Interviewer: A phenylalanine sits in the middle of this site, on a helix lined with charged side chains. It belongs to our target, a bacterial four helix bundle protein.

The target sequence is: MMQAKFEDLEIYQLAERLSDLVWDIVIKWDSFSRNTVGKQYVEAVDSVGSNISEGYGRGSFPDRSRFAKISRGSLFETVHWTKKSQRRNLLTDKEFNDIFEIIDILLPKLSSYINYLDENSKKKKSK

The starting minibinder, 76 residues long, is: MEETFEGETPEEYKARVRAELERDIRRFRGYIARFKEMLREYDPDDIDDRFILRGLSKAIADLAEIEADLAALLRQ

The two are predicted to dock like this:
């Protein structure tokens, strides 16, 4: 029987949907935009999912929480690049709205996950 | 920050955890600087600006926690 996998976490699935959406947009940009804004944008958004999966593989709640907090920071960095891309006319209004539709769901769920991990970190010393 | 590796001495553990915490501190300081730049022309009616302000608040809190962890590690 397989252990529960990070791929089954809703926050991971949302992060990967966001990564795929950003990739599909950025790959269509001209070479200059891809190699400047695009590179940083893709790196930031991919870090959201990668830090969730890294934390899930850690054995302790404090380590899991720390990686989830890094993921949340990467999600806010993704917002930064989304706004900068919009200002530079690299995103349509629909693309901008589609990105934020995912972020608006993901951020509260990720914050709840962090709270869960932090609460369990406080309980760990008695076991 | 809790798990030792097999064969790791207490000194090696402390050095590794310190390096991880210092890297994370630099990352959160970067987030804070970036968010402050985004908020230079803050508009309280712009939902994206309120979103970034919340991000700044959380990054400041997370940094404080990591700094406290580093200080505790160094007191050992």
């Amino acid at each position: 029987m397989m252990q529960a996998k990070f791929e089954d976490l809703e926050i991971y699935q949302l992060a990967e949907r966001l990564s795929d959406l950003v990739w599909d947009i950025v790959i269509k940009w001209d070479s200059f935009s891809r190699n400047t804004v695009g590179k940083q944008y893709v790196e930031a958004v991919d870090s959201v999912g990668s830090n969730i999966s890294e934390g899930y593989g850690r054995g302790s709640f404090p380590d899991r929480s720390r990686f989830a907090k890094i993921s949340r920071g990467s999600l806010f960095e993704t917002v930064h690049w989304t706004k900068k891309s919009q200002r530079r006319n690299l995103l349509t209004d629909k693309e901008f709205n589609d990105i934020f539709e995912i972020i608006d769901i993901l951020l509260p769920k990720l914050s709840s996950y962090i709270n869960y991990l932090d609460e369990n970190s406080k309980k760990k010393k008695s076991k | 920050m809790e798990e030792t590796f097999e064969g790791e001495t207490p000194e090696e553990y402390k050095a590794r955890v310190r390096a991880e915490l210092e890297r994370d501190i630099r990352r959160f300081r970067g987030y804070i600087a970036r968010f402050k730049e985004m908020l230079r022309e803050y508009d309280p009616d712009d939902i994206d600006d309120r979103f970034i302000l919340r991000g700044l608040s959380k990054a400041i809190a997370d940094l404080a926690e990591i700094e406290a962890d580093l200080a505790a590690l160094l007191r050992q």

How do the two meet?

Designer: That residue is the target's Phe76, and two binder helices lie along the helix that carries it. All structures and effects here come from computation, not experiment. Each round is compared with the reference, meaning the best design so far, and mutations always refer to the binder.

Interviewer: In your opinion, does M1I+D62I+E65V push predicted affinity up or down?

Designer: Down, by prediction, so the start remains the reference. On binder helix 2, Asp62 and Glu65 form salt bridges with the target's Arg72 and Lys69, respectively, while the Met1 backbone hydrogen-bonds to target Asp63. The variant cannot be placed reliably. Hydrophobic replacements probably leave those positive charges without partners, though the mutations aren't separated.

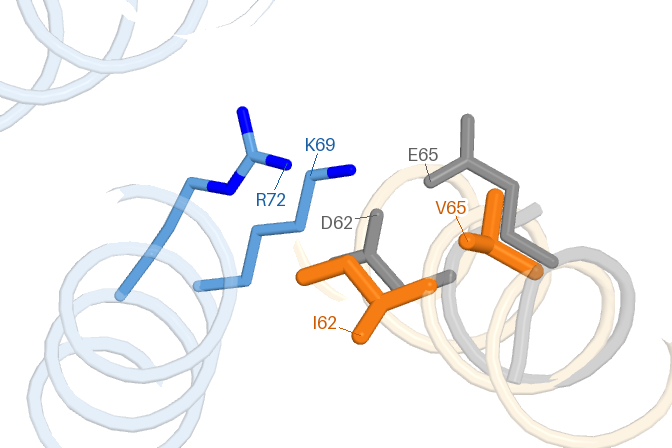
D62I+E65V laid onto the earlier design's pose, with old side chains gray, new ones orange, and target Lys69 and Arg72 blue. Throughout, dashed lines are the polar contacts of just the one model drawn; some don't hold up in repeat predictions, and the text doesn't count them.

Interviewer: If F35V were the only difference from the reference, would modelled binding remain the same?

Designer: No, it is predicted to decrease, and the mutation is dropped. Phe35, on binder helix 1, rests against target Phe76. With valine, no dependable binding arrangement emerges. A short, branched side chain likely cannot reach that ring.

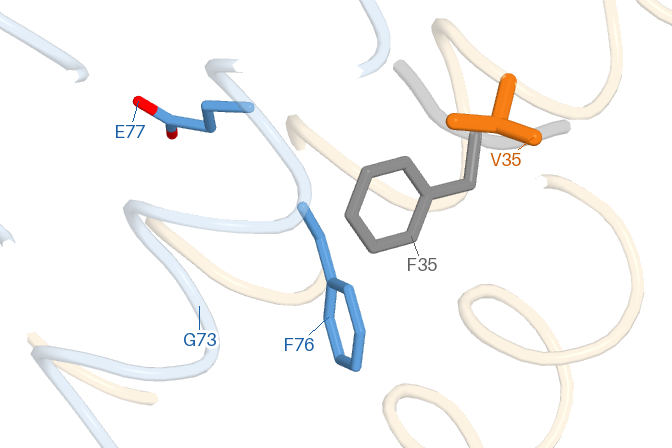
F35V beside target Gly73, Phe76 and Glu77.

Interviewer: If we swap in E20A+Y31H+F51R, is the binder expected to hold on any differently?

Designer: Not really, in the model, so the reference stands. Ala20 gives up a salt bridge to target Arg66. His31 trades the tyrosine's hydrogen bonds with target Ser74 for one with Glu77. Arg51 exchanges packing against target Leu107 for a salt bridge to Asp104. The losses and gains may simply cancel.

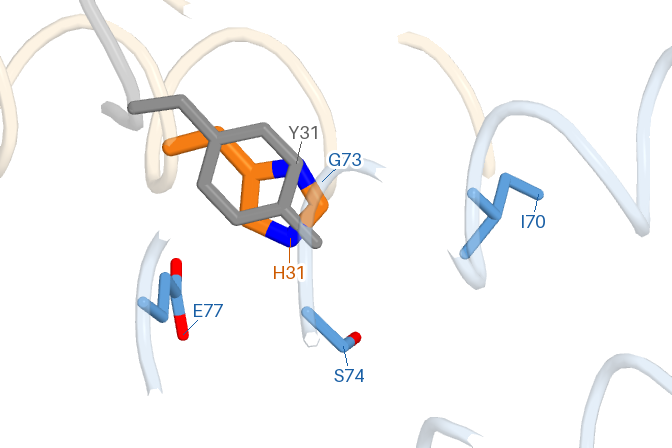
Y31H with target Ile70, Gly73, Ser74 and Glu77.

Interviewer: Gain, loss or no change from M38W+R54K+K58F?

Designer: A large predicted gain, and this becomes the reference. Binder Lys58 puts a positive charge beside target Arg72, whereas Phe58 lies against both Arg72 and Phe76. Trp38 keeps the methionine's contact with target His80, adds a hydrogen bond to it, and reaches Glu77. Lys54 settles against target Phe76, which the arginine only grazes. Less repulsion and more buried surface plausibly help, but no single mutation can claim the credit.

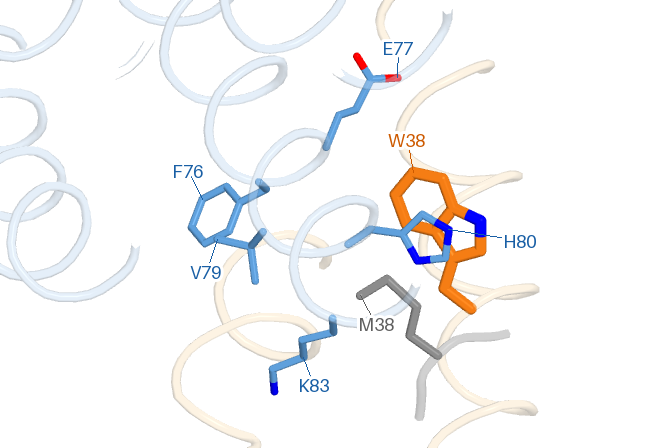
M38W among target Phe76, Glu77, Val79, His80 and Lys83.

Interviewer: Is T4E+W38M+F51K predicted to bind less well than that reference?

Designer: No, comparable binding is expected, and nothing is carried forward. Binder position 4 makes no lasting contact either way. Met38 loses the hydrogen bond but still touches target His80. Lys51 leaves target Val79 and Leu107, keeps Phe100, and pairs with Asp104. Either the tryptophan is dispensable or the other changes compensate.

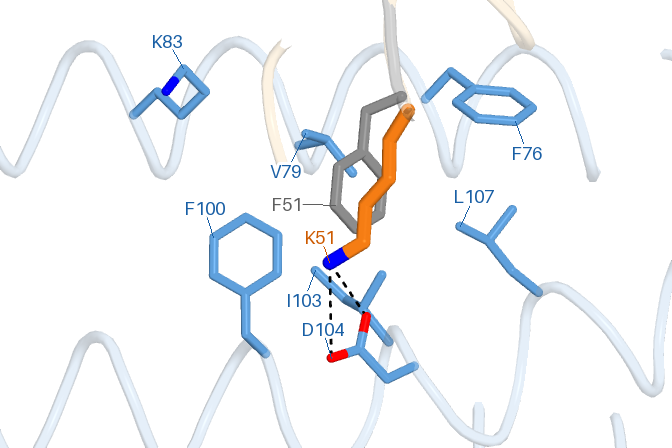
F51K near target Val79, Phe100, Asp104 and Leu107.

Interviewer: With A33P+F35Y+F58G, does the modelled binder become less sticky toward the target?

Designer: Yes, far less sticky by prediction, so we keep the reference. Binder Phe35 and Phe58 both touch target Phe76, while Ala33 has no regular partner. The variant has no trustworthy pose, and each mutation is suspect: proline disrupts helices, glycine removes a packing ring, and tyrosine adds a hydroxyl that may not fit.

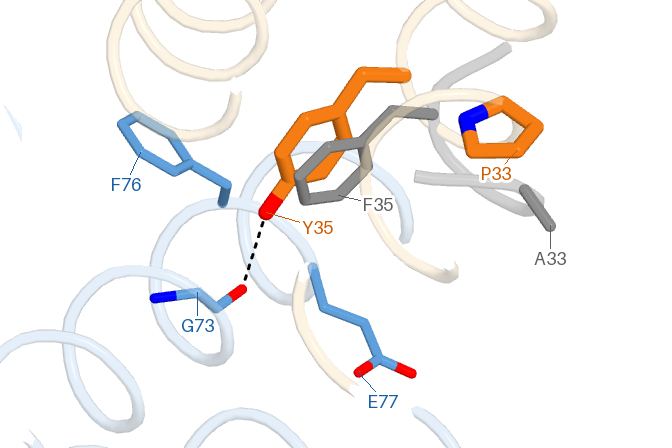
A33P+F35Y with target Gly73, Phe76 and Glu77.

Interviewer: Which way would you say D62L moves the predicted affinity?

Designer: Sharply down, as computed, and it is set aside. Binder Asp62 leans on target Lys69 and pairs with Arg72; with leucine, the complex is no longer modelled with confidence. Leucine branches similarly but has no charge, which suggests this basic patch needs the carboxylate.

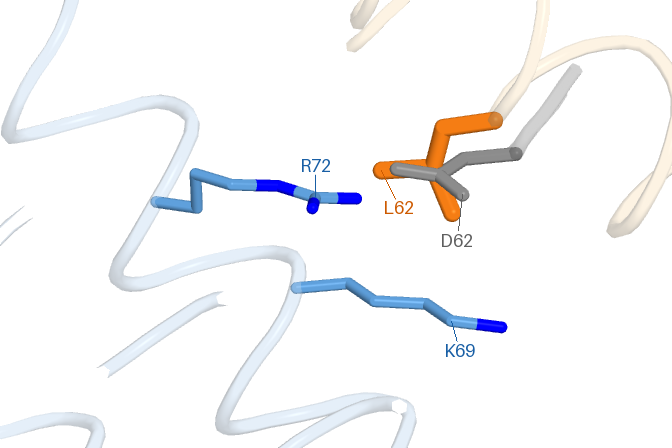
D62L facing target Lys69 and Arg72.

Interviewer: Suppose only W38M+D62S+I66E differs from the reference. Would computed binding stay the same?

Designer: No, it is expected to fall a long way, so none of these stays. The mutations replace Trp38 at target His80, Asp62 at target Arg72, and Ile66 at target Arg66. The new pose is too uncertain to read. Losing the aspartate is a reasonable suspect, given the previous round, but the others may contribute.

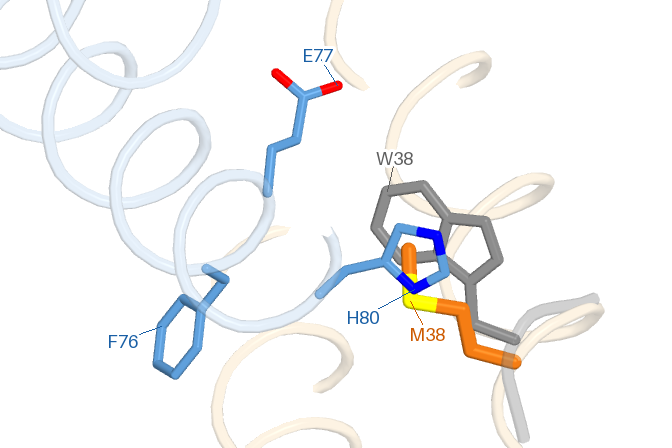
W38M laid onto the earlier design's pose, beside target Phe76, Glu77 and His80.

Interviewer: Does swapping in Y42R alter the binder's modelled hold?

Designer: Not really; the predicted hold is as before, and Tyr42 stays. Neither side chain at this binder loop position keeps in touch with the target. A salt bridge appears elsewhere, between binder Glu2 and target Arg58, without evident benefit.

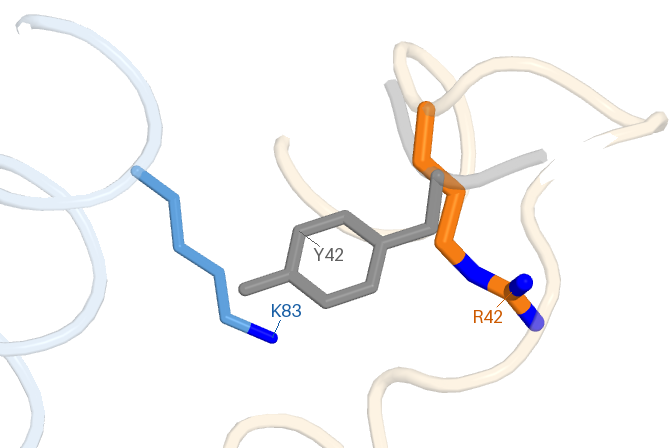
Y42R shown with target Lys83.

Interviewer: And Y31F: gain, loss or no change?

Designer: A predicted gain, and it joins the reference. Binder Tyr31 hydrogen-bonds to target Ser74 and the Ile70 backbone while covering Gly73 and Glu77. Phe31 gives up those bonds and packs against all four residues. Glycine leaves a hollow on a helix surface, and a plain ring may settle there without the cost of stripping water from a hydroxyl.

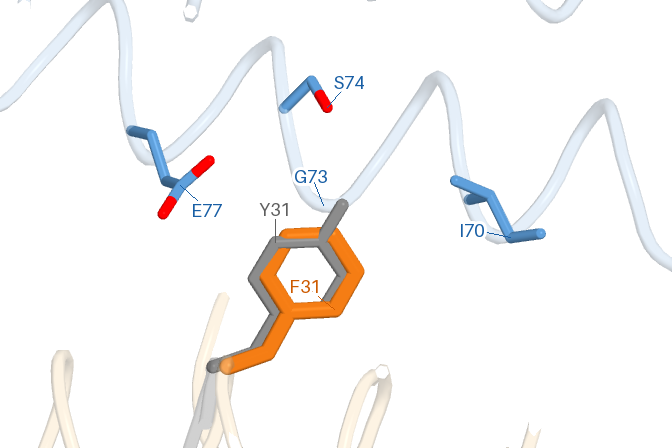
Y31F over target Ile70, Gly73, Ser74 and Glu77.

Interviewer: Is weaker binding expected from F58Y?

Designer: No, similar binding is expected, and Phe58 is retained. Tyrosine lies against target Arg72 and Phe76 just as phenylalanine does. The ring seems to do the work here, with the hydroxyl merely tolerated.

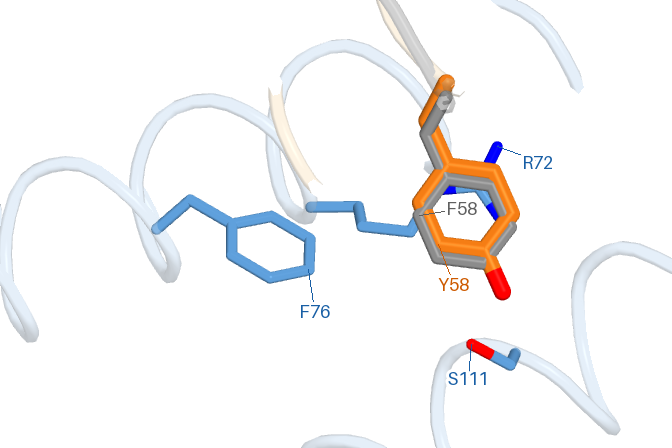
F58Y with target Arg72, Phe76 and Ser111.

Interviewer: Can you tell me whether W38K is predicted to make the binder less sticky?

Designer: Yes, much less sticky in the model, so Trp38 remains. The tryptophan spans target Glu77, His80 and Trp81 and hydrogen-bonds to His80. Lysine still touches His80 and forms a salt bridge to Glu77, but loses Trp81 and the hydrogen bond. A charge pair apparently cannot replace hydrophobic bulk, some of which methionine would still supply.

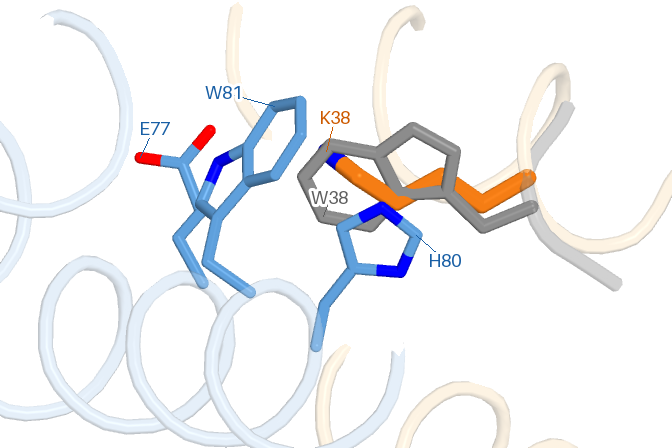
W38K against target Glu77, His80 and Trp81.

Interviewer: What is your view of F31Q+R34H+E65Q, computed affinity up or down?

Designer: Far down, by prediction, leaving the reference unchanged. Gln31 hydrogen-bonds to the target's Ile70 backbone, but its packing shrinks to Gly73. His34 makes a hydrogen bond to target Glu77 in place of a salt bridge, and Gln65 lets go of target Lys69. Lost ring coverage and lost charge pairing could both matter.

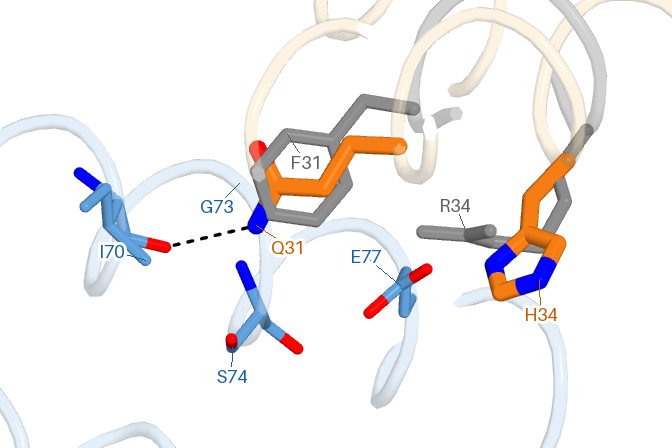
F31Q+R34H beside target Ile70, Gly73, Ser74 and Glu77.

Interviewer: With F35I+K54Q+D69E as the only differences, would modelled binding be unchanged?

Designer: No, a steep decrease is predicted, and the set is discarded. Ile35 loses the phenylalanine's contacts with target Phe76 and Glu77, and binder Phe31 slips off target Ser74. Gln54 still meets target Phe76, and Glu69 preserves the bridge to target Arg66. That points toward position 35, in agreement with F35V, without isolating it.

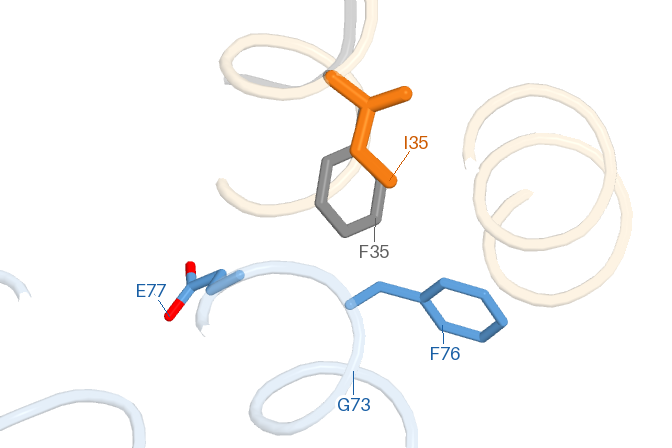
F35I near target Gly73, Phe76 and Glu77.

Interviewer: If we put in D62S alone, is the binder predicted to hold on differently?

Designer: Yes, its modelled hold weakens, so Asp62 is kept. Serine only brushes target Lys69 and has no salt bridge to Arg72. Since a small polar residue and a hydrophobic one both fall short, the negative charge is probably what counts.

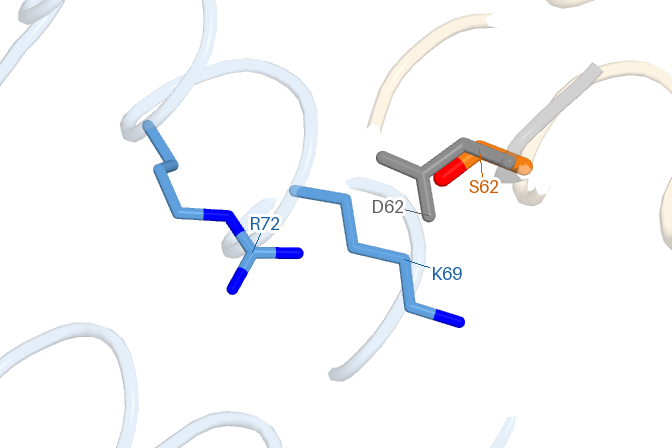
D62S opposite target Lys69 and Arg72.

Interviewer: Is E2Y+D48F+F51L a gain, a loss or no change?

Designer: A computed gain, and all three enter the reference. Binder Asp48 touches just target Lys83, while Phe48 also reaches Thr82, Phe96 and Phe100. The smaller Leu51 keeps target Val79 and Phe100 but releases Phe76 and Leu107. Tyr2 lies on target Pro62, Asp63 and Arg66, whereas the glutamate has no stable contact, and the neighbouring Glu3 backbone gains hydrogen bonds to target Ser60 and Asp63. Extra packing at both ends of the site may explain the result.

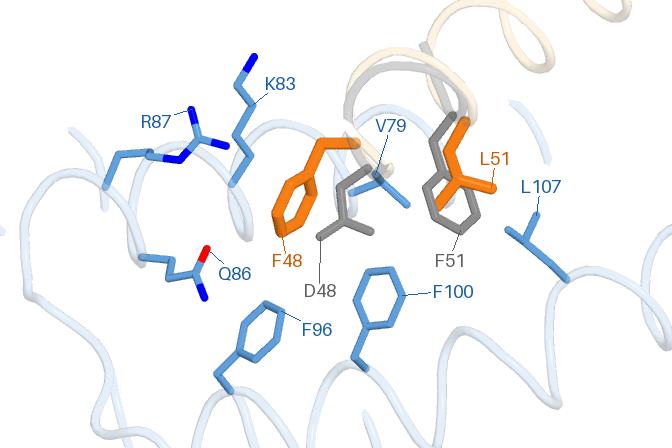
D48F+F51L among target Val79, Lys83, Phe96, Phe100 and Leu107.

Interviewer: Would poorer binding be expected with M1F?

Designer: No, the prediction is about the same, and Met1 stays. Both side chains merely skim target Ser60 and Pro62. Binder Glu3 loses some contact with target Gly59 and Ser60, at no apparent cost. The chain's tip may be too mobile to make use of a ring.

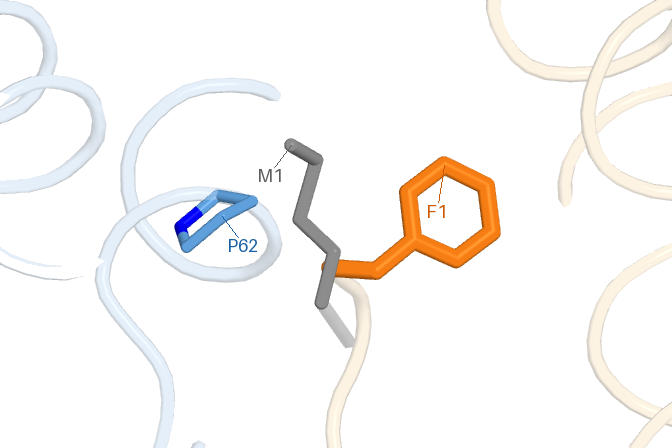
M1F next to target Pro62.

Interviewer: Does M1N+E3D+D46N leave the modelled binder less sticky?

Designer: No, it is predicted to be about equally sticky, so the reference holds. Asn1 remains peripheral, and Asp3 adds hydrogen bonding to target Ser60. Asn46 gives up salt bridges to target Lys83 and Arg87. These loop interactions either contribute little or offset each other.

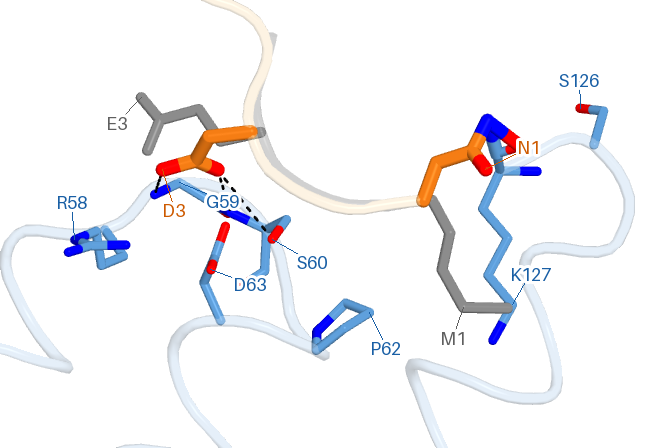
M1N+E3D with target Arg58, Gly59, Ser60, Pro62 and Asp63.

Interviewer: Which design ranks highest overall?

Designer: The one carrying E2Y+Y31F+M38W+D48F+F51L+R54K+K58F. It is predicted to bind far better than the start, with a confidently modelled interface.

Its sequence is: MYETFEGETPEEYKARVRAELERDIRRFRGFIARFKEWLREYDPDDIFDRLILKGLSFAIADLAEIEADLAALLRQ

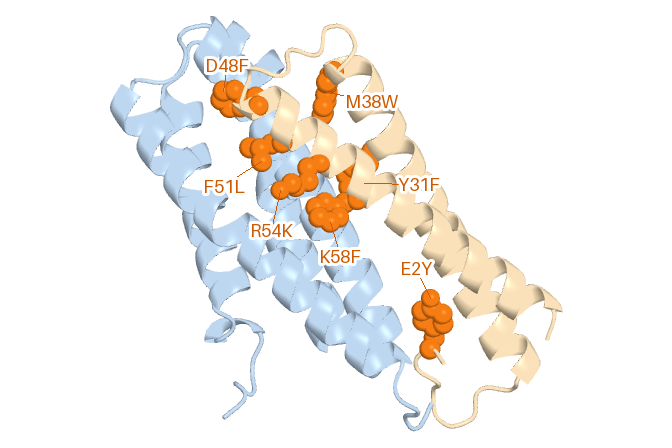
The whole final complex, with the target pale blue, the binder pale orange, and side chains that differ from the start as orange spheres.

Interviewer: So what does this target want from a binder?

Designer: The predictions favor an aromatic centre. That means binder Phe31 over target Gly73, binder Phe35 against target Phe76, and phenylalanine or tyrosine at 58 across target Arg72 and Phe76. At 38 they favor a large hydrophobic residue against target His80, with tryptophan retained and methionine tolerated in one combination.

Beside that centre, they favor binder Asp62 paired with target Arg72. Binder Arg34 and Glu65 also match opposite charges, and rings at 2 and 48 extend the packing, though the evidence for these comes only from combined mutations. Binder positions 1, 42 and 51 appear more forgiving.

They argue against shrinking the central rings, putting lysine at 38, or removing the charge at 62, and probably against proline or glycine within the helices. In the middle of this site, a new hydrogen bond or salt bridge is not expected to repay lost packing.